# Fitting a minibinder to the strands and helices of PqqD

How can one small protein satisfy both the exposed backbone of a strand and a helical surface where hydrophobic and charged side chains mingle? That is the problem posed by this site on PqqD, the pyrroloquinoline quinone biosynthesis peptide chaperone from an unclassified member of the Acidobacteriota.

Target sequence: MSIPAGRPRGPSSRQRNREELTMPPELNSRPHLAPGCRLGESNQQRMLLMPVRALRLNGPSLEIVERCDGHHTVQQIILDLQKIYSKAGPQKVEQDILGYLALLQKERALDFEL

Starting binder, 71 residues: SEEAGWALYYKYVLPILAAKVAEQEAKEAAEEEGEEFRDNLRRWAKMFTLTPEEVAGLPPELRAFLARLQQ

The predicted pose of the binder on its target:
């Protein structure tokens, strides 16, 4: 039997090593802030706060992270942002959001729940 | 007269040219919005991190709290 996928998959996709944490998040998963992370603000600058790091949030990045509440799927976040940024190419918006979420996952700022 | 000619120009020529300009401006605005979206996400992906020296200077109970959060 040959599974047509040229990429190996273990018994569970949740057993992937650290290097595979950069894979794109699943569209039907629900991101939420990782332990030790929270939204914050200082001097009118919205931020994602981590134990010894901070990441500024504004415009598109704020809209995305505010929806990382465990109640929106990645696909819902993409659709919401495409409506807000309706002049921008929707395929570009989707790809950029997926890349941003993957970065935050790699930095351990977000967890994604199925 | 020259004035009558310009009146006809404004009536028949300028609206056509103005429509072409508006179409180009709409296309350029859409491209700018897409570029701004991407550039925003790239710019706002920068992490600002405390140095080890800055962490060492924090109150001990705060350092313990932060260490627990990082586990």
């Amino acid at each position: 039997m040959s599974i047509p996928a040229g990429r190996p998959r273990g018994p569970s996709s949740r057993q992937r090593n650290r290097e595979e944490l950069t894979m794109p998040p699943e569209l039907n998963s629900r991101p939420h802030l990782a332990p030790g992370c929270r939204l914050g603000e200082s001097n009118q600058q919205r931020m994602l706060l981590m134990p010894v790091r901070a990441l500024r949030l504004n415009g598109p990045s704020l809209e995305i992270v505010e929806r990382c509440d465990g109640h929106h799927t990645v696909q819902q976040i993409i659709l919401d942002l495409q409506k807000i940024y309706s002049k921008a190419g929707p395929q570009k918006v989707e790809q950029d959001i997926l890349g941003y979420l993957a970065l935050l996952q790699k930095e351990r700022a977000l967890d994604f729940e199925l | 007269s020259e004035e009558a000619g310009w009146a006809l120009y404004y009536k028949y020529v300028l609206p056509i040219l103005a429509a072409k300009v508006a179409e180009q401006e709409a296309k350029e605005a859409a491209e700018e919005e897409g570029e701004e979206f991407r550039d925003n996400l790239r710019r706002w992906a920068k992490m600002f991190t405390l140095t080890p020296e800055e962490v060492a200077g924090l109150p001990p109970e705060l350092r313990a709290f932060l260490a627990r959060l990082q586990q």

Every structure and binding outcome here is computed, not measured. Each mutant is built on the best design so far, the current lead, and compared with it.

## p.Trp44Ser

In the binder's second helix, Trp44 rests against target Arg56 and Asn58. Serine comes out far ahead in the prediction, and this mutant becomes the current lead.

Ser44 hydrogen-bonds to target Asn58, Ser61 and the Arg56 backbone, and meets Tyr100 through packing and a backbone hydrogen bond. In this pose, a small hydroxyl probably suits these polar partners better than a bulky indole.

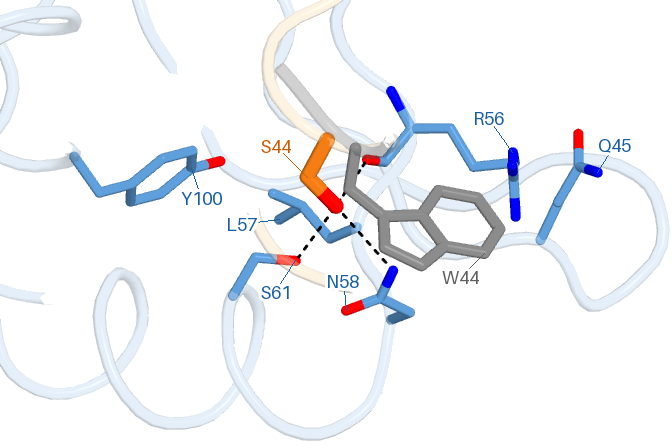
The p.Trp44Ser change, with the old side chain gray, the new one orange, and target residues including Arg56, Asn58, Ser61 and Tyr100 blue. These views use one predicted model apiece and draw its polar contacts as dashes; only those that persist from model to model count as bonds in the text.

## p.Leu41Tyr + p.Ser44Trp

This mutant restores the tryptophan and enlarges binder Leu41, which sits a turn away against target Pro60, Ser61, Ile64, Asp96 and Tyr100. Predicted binding is about the same, so the current lead stays.

The pose shifts: Trp44 takes over leucine's partners, while Tyr41 moves toward target Gly99 and Leu103. Tryptophan thus seems acceptable when it can occupy that patch.

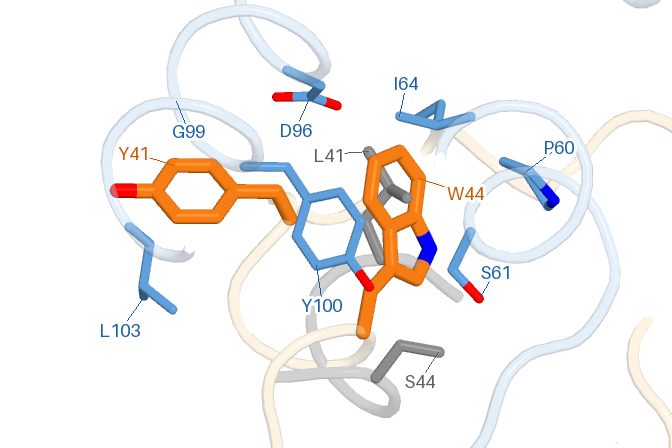
The p.Leu41Tyr + p.Ser44Trp pair near target Pro60, Ile64, Tyr100 and Leu103.

## p.Leu50Phe + p.Val55Ala

Binder loop residue Leu50 touches target Val52 and pairs with its backbone, while Val55, in the binder's third helix, only grazes it. The calculation disfavors the pair.

Phe50 still touches Val52 but loses the backbone bond, although binder Thr49 gains a bond to that backbone. Disturbed pairing is a plausible cause, but neither change is isolated.

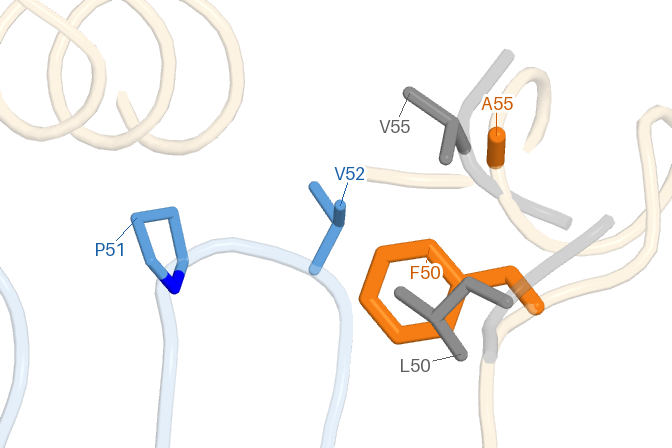
The p.Leu50Phe + p.Val55Ala pair beside target Pro51 and Val52.

## p.Arg38Ile + p.Ala45Ile

In the second helix, binder Arg38 leans on target Asp96, and binder Ala45 just reaches target Leu55, Tyr100 and Leu103. Two isoleucines here are predicted to weaken binding greatly.

Ile38 contacts target Lys92 and Asp96, and Ile45 meets Tyr100 and Leu103, but binder Ser44 loses its backbone bond to Tyr100. Beta-branched side chains may strain or displace this helix.

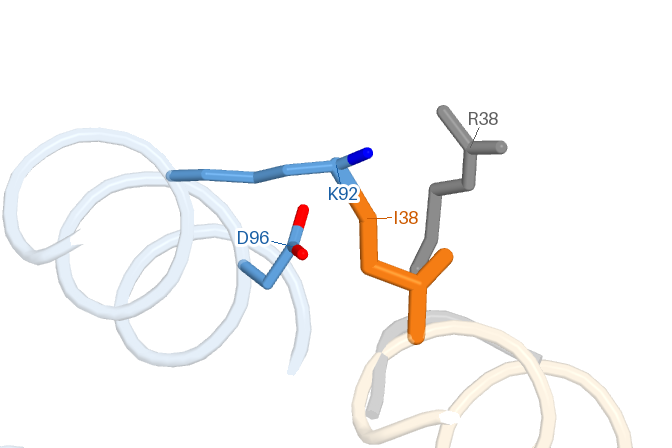
The p.Arg38Ile change with target Lys92 and Asp96.

## p.Glu25Asn

Glu25, in the binder's first helix, has no lasting target contact at this stage. Asparagine leaves the prediction essentially level and is not kept. It finds no partner either, which may explain the indifference.

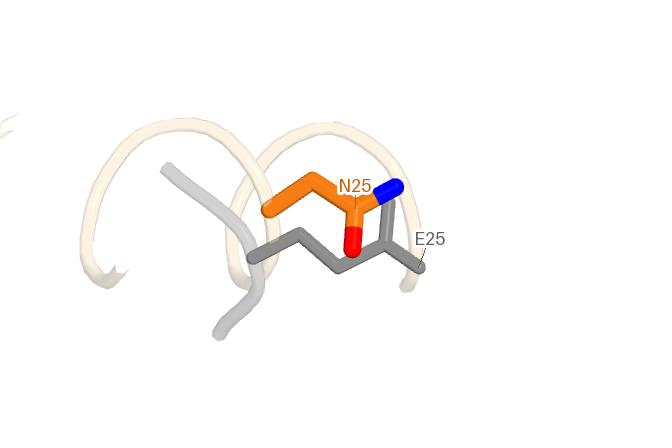
The p.Glu25Asn change, with no target residue near enough to draw.

## p.Arg42Glu

This change reverses the charge of binder Arg42, a second-helix residue without a steady target partner. The calculation shows no real preference, and the current lead stands. Glu42 also stays clear of the target, so its charge seems to matter little.

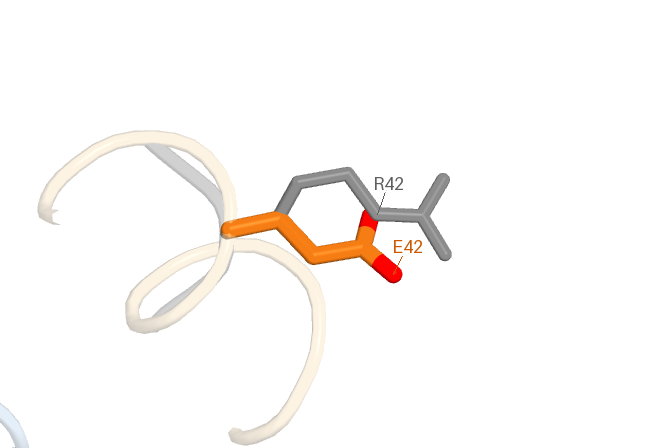
The p.Arg42Glu change, with no target residue in range.

## p.Leu41Asn + p.Leu69Met

Binder Leu41 covers the patch around target Pro60, Ile64 and Tyr100, while Leu69, in the binder's fourth helix, touches target Gly36 and Pro51. The mutant falls behind in the prediction.

Met69 keeps the same partners, whereas Asn41 merely brushes target Pro60 and Asp96. Lost hydrophobic packing at position 41 is the likelier cause, though the changes come together.

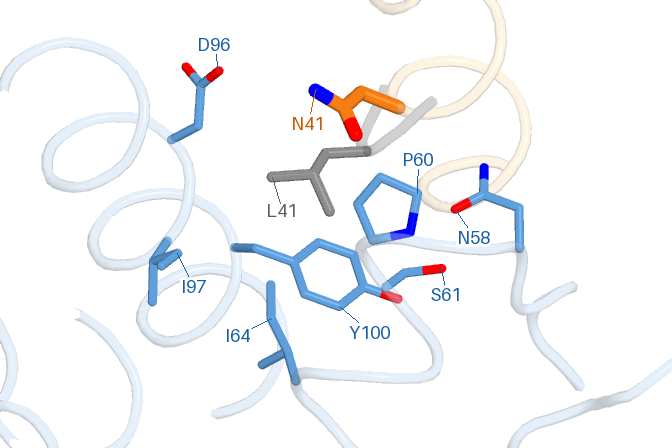
The p.Leu41Asn change among target Pro60, Ile64, Asp96 and Tyr100.

## p.Glu36Gly + p.Arg42Glu

The charge reversal returns alongside a change at binder Glu36, in the loop before the second helix. Neither old residue steadily touches the target. The pair is predicted to strengthen binding, and both changes enter the current lead.

The new residues make no steady contact either, but binder Trp6 now meets target Gly36 and Arg38, and binder Tyr9 meets target Leu49. Binder Glu33 leaves target Lys87 and Ala88. Since p.Arg42Glu alone is neutral, the glycine probably matters, alone or in combination, perhaps by letting the first helix settle against the target.

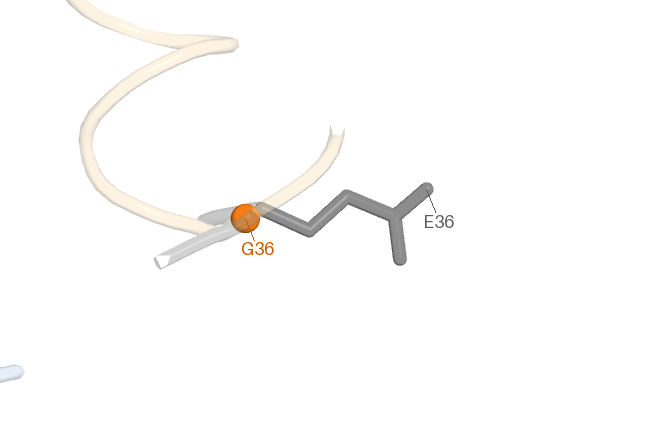
The p.Glu36Gly change, too far from the target for its residues to appear.

## p.Arg38Leu + p.Phe48Tyr

Binder Arg38 lies against target Asp96, while binder loop residue Phe48 touches target Arg56 and pairs with the Ala54 backbone. The prediction hardly moves, and neither change is retained.

Leu38 still meets Asp96, and Tyr48 keeps the backbone bond while leaving Arg56. That bond may matter more than the ring's exact identity.

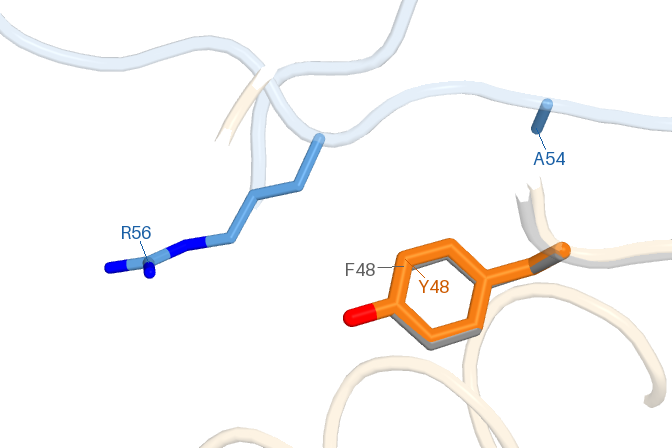
The p.Phe48Tyr change next to target Ala54 and Arg56.

## p.Tyr9Leu + p.Leu69Asn

In the first helix, binder Tyr9 contacts target Leu49 and Pro51 and hydrogen-bonds to the Met50 backbone. Binder Leu69 rests on target Gly36 and Pro51. The mutant roughly ties in the calculation and is set aside.

Leu9 retains only Pro51, and Asn69 disengages. New contacts may compensate: binder Tyr10 bonds to the target's Leu39 backbone, and binder Leu14 reaches target Gly40 and Glu41.

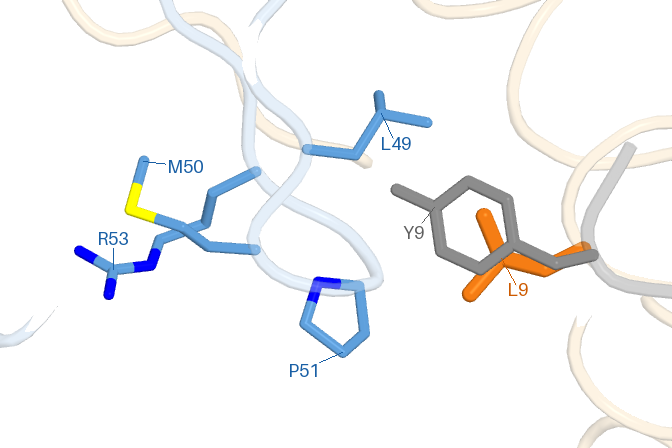
The p.Tyr9Leu change facing target Leu49, Met50 and Pro51.

## p.Phe37Leu

Phe37, in the binder's second helix, nestles among target Pro60, Leu81, Tyr85, Val93, Asp96 and Ile97. Leucine makes little predicted difference, so phenylalanine stays. Leu37 holds on to Pro60, Val93 and Asp96, suggesting that a smaller hydrophobic group suffices.

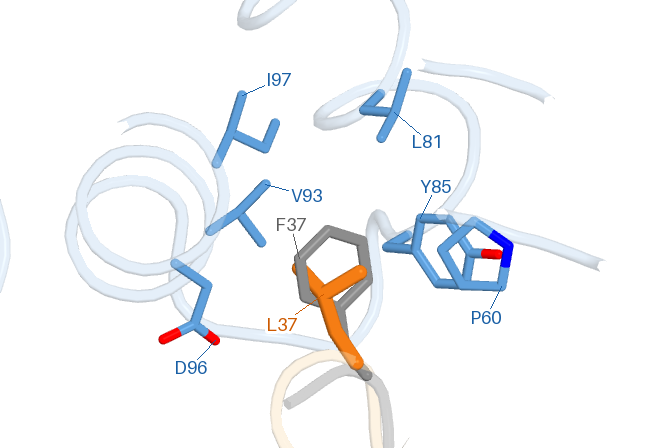
The p.Phe37Leu change amid target Pro60, Leu81, Tyr85 and Val93.

## p.Phe37Tyr + p.Leu50Glu

Here binder Phe37 gains a hydroxyl in that largely hydrophobic pocket, and binder Leu50, the partner of target Val52, becomes acidic. The calculation strongly disfavors the combination.

No reliable pose emerges, so contacts cannot explain the result. Burying either polar group could be costly.

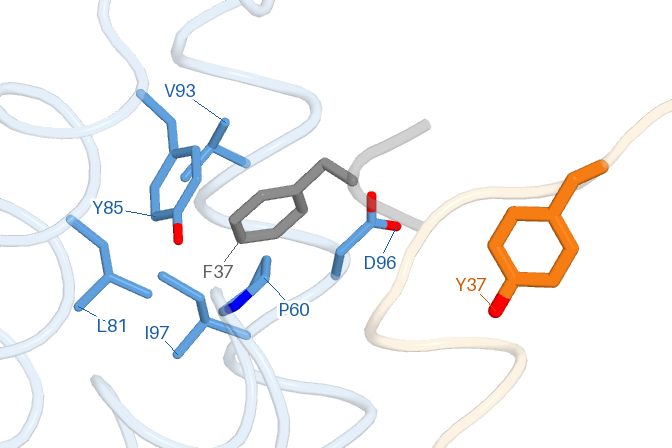
The p.Phe37Tyr change, overlaid on the current lead's pose, with target Pro60, Leu81, Tyr85 and Ile97.

## p.Thr49Asp

Binder loop residue Thr49 lies against target Arg53. Aspartate is predicted to weaken binding.

Asp49 keeps that contact and adds a salt bridge, but binder Arg43 and Phe48 lose their contacts with target Arg56. The ion pair may not repay the cost of shedding water and disturbing its neighbours.

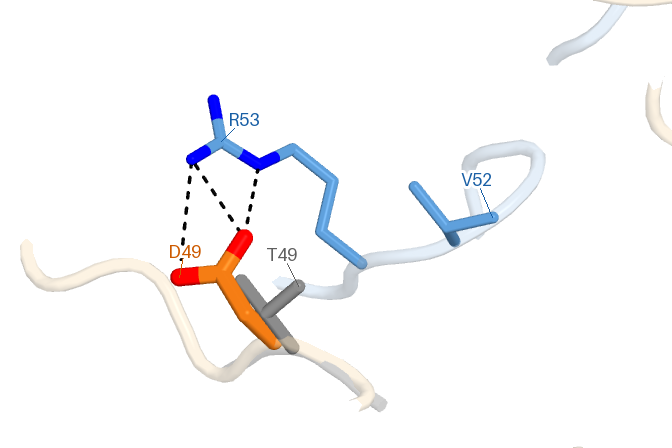
The p.Thr49Asp change alongside target Val52 and Arg53.

## p.Tyr9Phe

This change removes the hydroxyl through which binder Tyr9 bonds to the target's Met50 backbone. It comes out behind in the prediction.

Phe9 still touches target Leu49 and Pro51, so the missing bond is the likely cost. The Leu9 mutant also lacks it yet holds level, perhaps because of its different first-helix contacts.

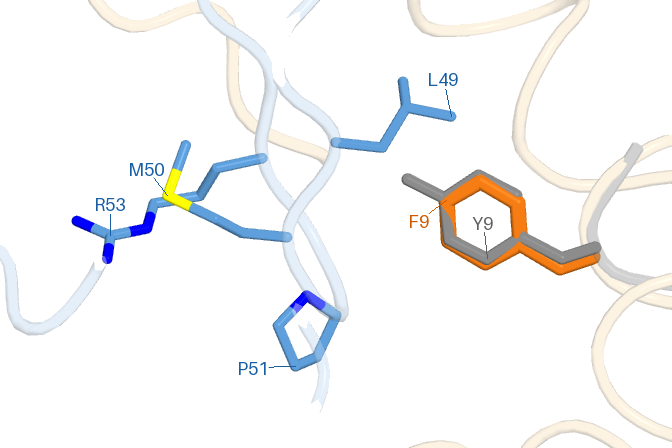
The p.Tyr9Phe change against target Leu49, Met50 and Pro51.

## p.Val21Asp + p.Ser44Leu

Val21, in the binder's first helix, touches target Arg56, while binder Ser44 bonds with target Arg56, Ser61 and Tyr100. Predicted binding weakens sharply.

Asp21 touches target Met47 and forms a salt bridge and backbone bond with Arg56. Leu44 only contacts target Asn58. Losing serine's hydrogen bonds probably hurts, though the aspartate may contribute.

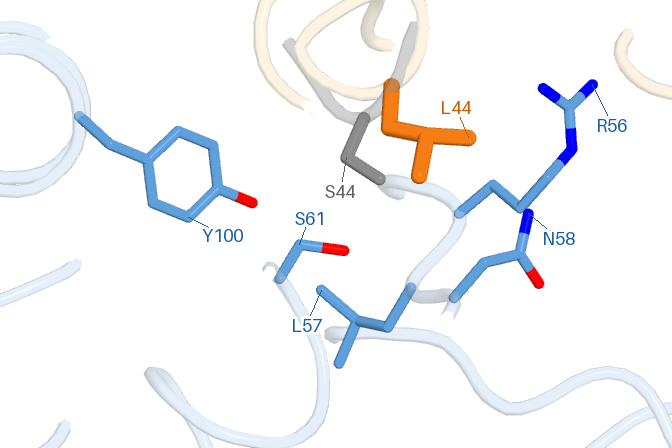
The p.Ser44Leu change near target Arg56, Asn58, Ser61 and Tyr100.

## p.Val21Glu

Binder Val21 now changes alone, placing an acid beside its partner, target Arg56. The mutant is disfavored by the calculation.

Glu21 forms a salt bridge with Arg56 and touches target Gln45 and Met47, but binder Glu25 loses the bridge it has by now made to Arg56. The new acid appears to displace an existing partner.

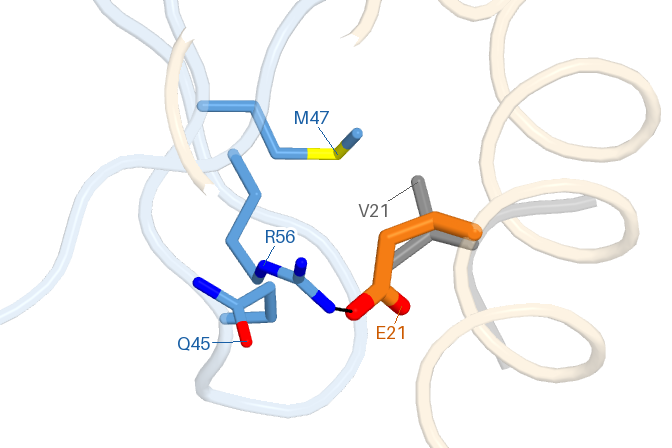
The p.Val21Glu change with target Gln45, Met47 and Arg56.

## p.Trp6Gln

Trp6, early in the binder's first helix, spans target Gly36, Arg38 and Leu49. Glutamine trails the current lead in the prediction. It only skims Arg38, suggesting that this surface needs the coverage of a broad ring.

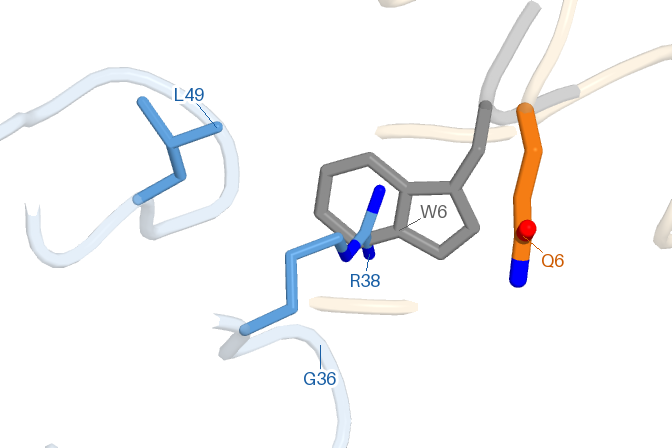
The p.Trp6Gln change beside target Gly36, Arg38 and Leu49.

## p.Glu33Gly

Binder loop residue Glu33 touches target Tyr85 and Lys87 in the starting design but has no steady partner in the current lead. The calculation favors glycine, and the change is kept.

Gly33 has no partner either, and binder Leu17 loses contact with target Ala54, so contacts do not explain the gain. A more flexible or less acidic loop may help.

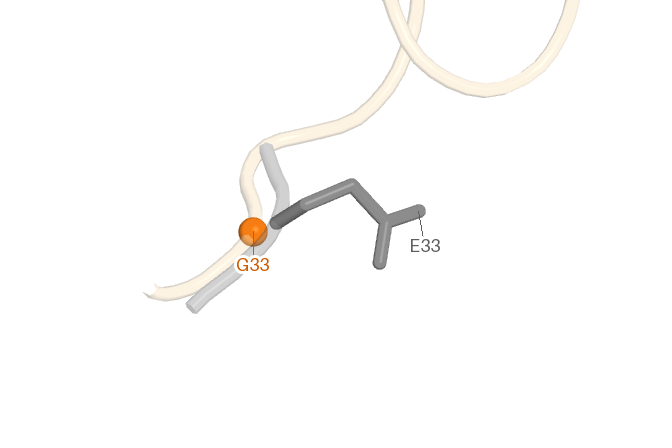
The p.Glu33Gly change, with no target residue close enough to show.

## The resulting design

The best design overall carries p.Glu33Gly + p.Glu36Gly + p.Arg42Glu + p.Trp44Ser. It comes out far ahead of the start in the prediction, with a confidently modelled interface.

Final sequence: SEEAGWALYYKYVLPILAAKVAEQEAKEAAEEGGEGFRDNLERSAKMFTLTPEEVAGLPPELRAFLARLQQ

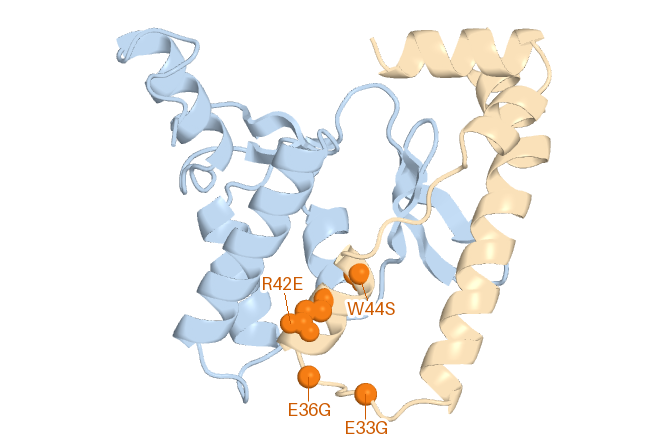
The whole final complex, with the target pale blue, the binder pale orange and side chains that differ from the start as orange spheres.

## What this target wants from a binder

Against the target's helices, the predictions favor hydrophobic side chains on the binder: phenylalanine or leucine at 37 and leucine at 41. Beside Leu41, they prefer a small hydrogen-bonding serine at 44, with tryptophan matching it only alongside Tyr41 in a shifted pose.

Along the target's strands and adjoining loops, they favor a broad ring at binder position 6, tyrosine over phenylalanine at 9, and backbone pairing from positions 48 and 50 to target Ala54 and Val52. Away from the interface, glycines at 33 and 36 suit the binder's connecting loop.

The predictions discourage acids at binder positions 21 and 49, even when salt bridges form. With less certainty, because these changes come in pairs, they also discourage asparagine at 41, leucine at 44, phenylalanine at 50, isoleucines at 38 and 45 together, and Tyr37 combined with Glu50.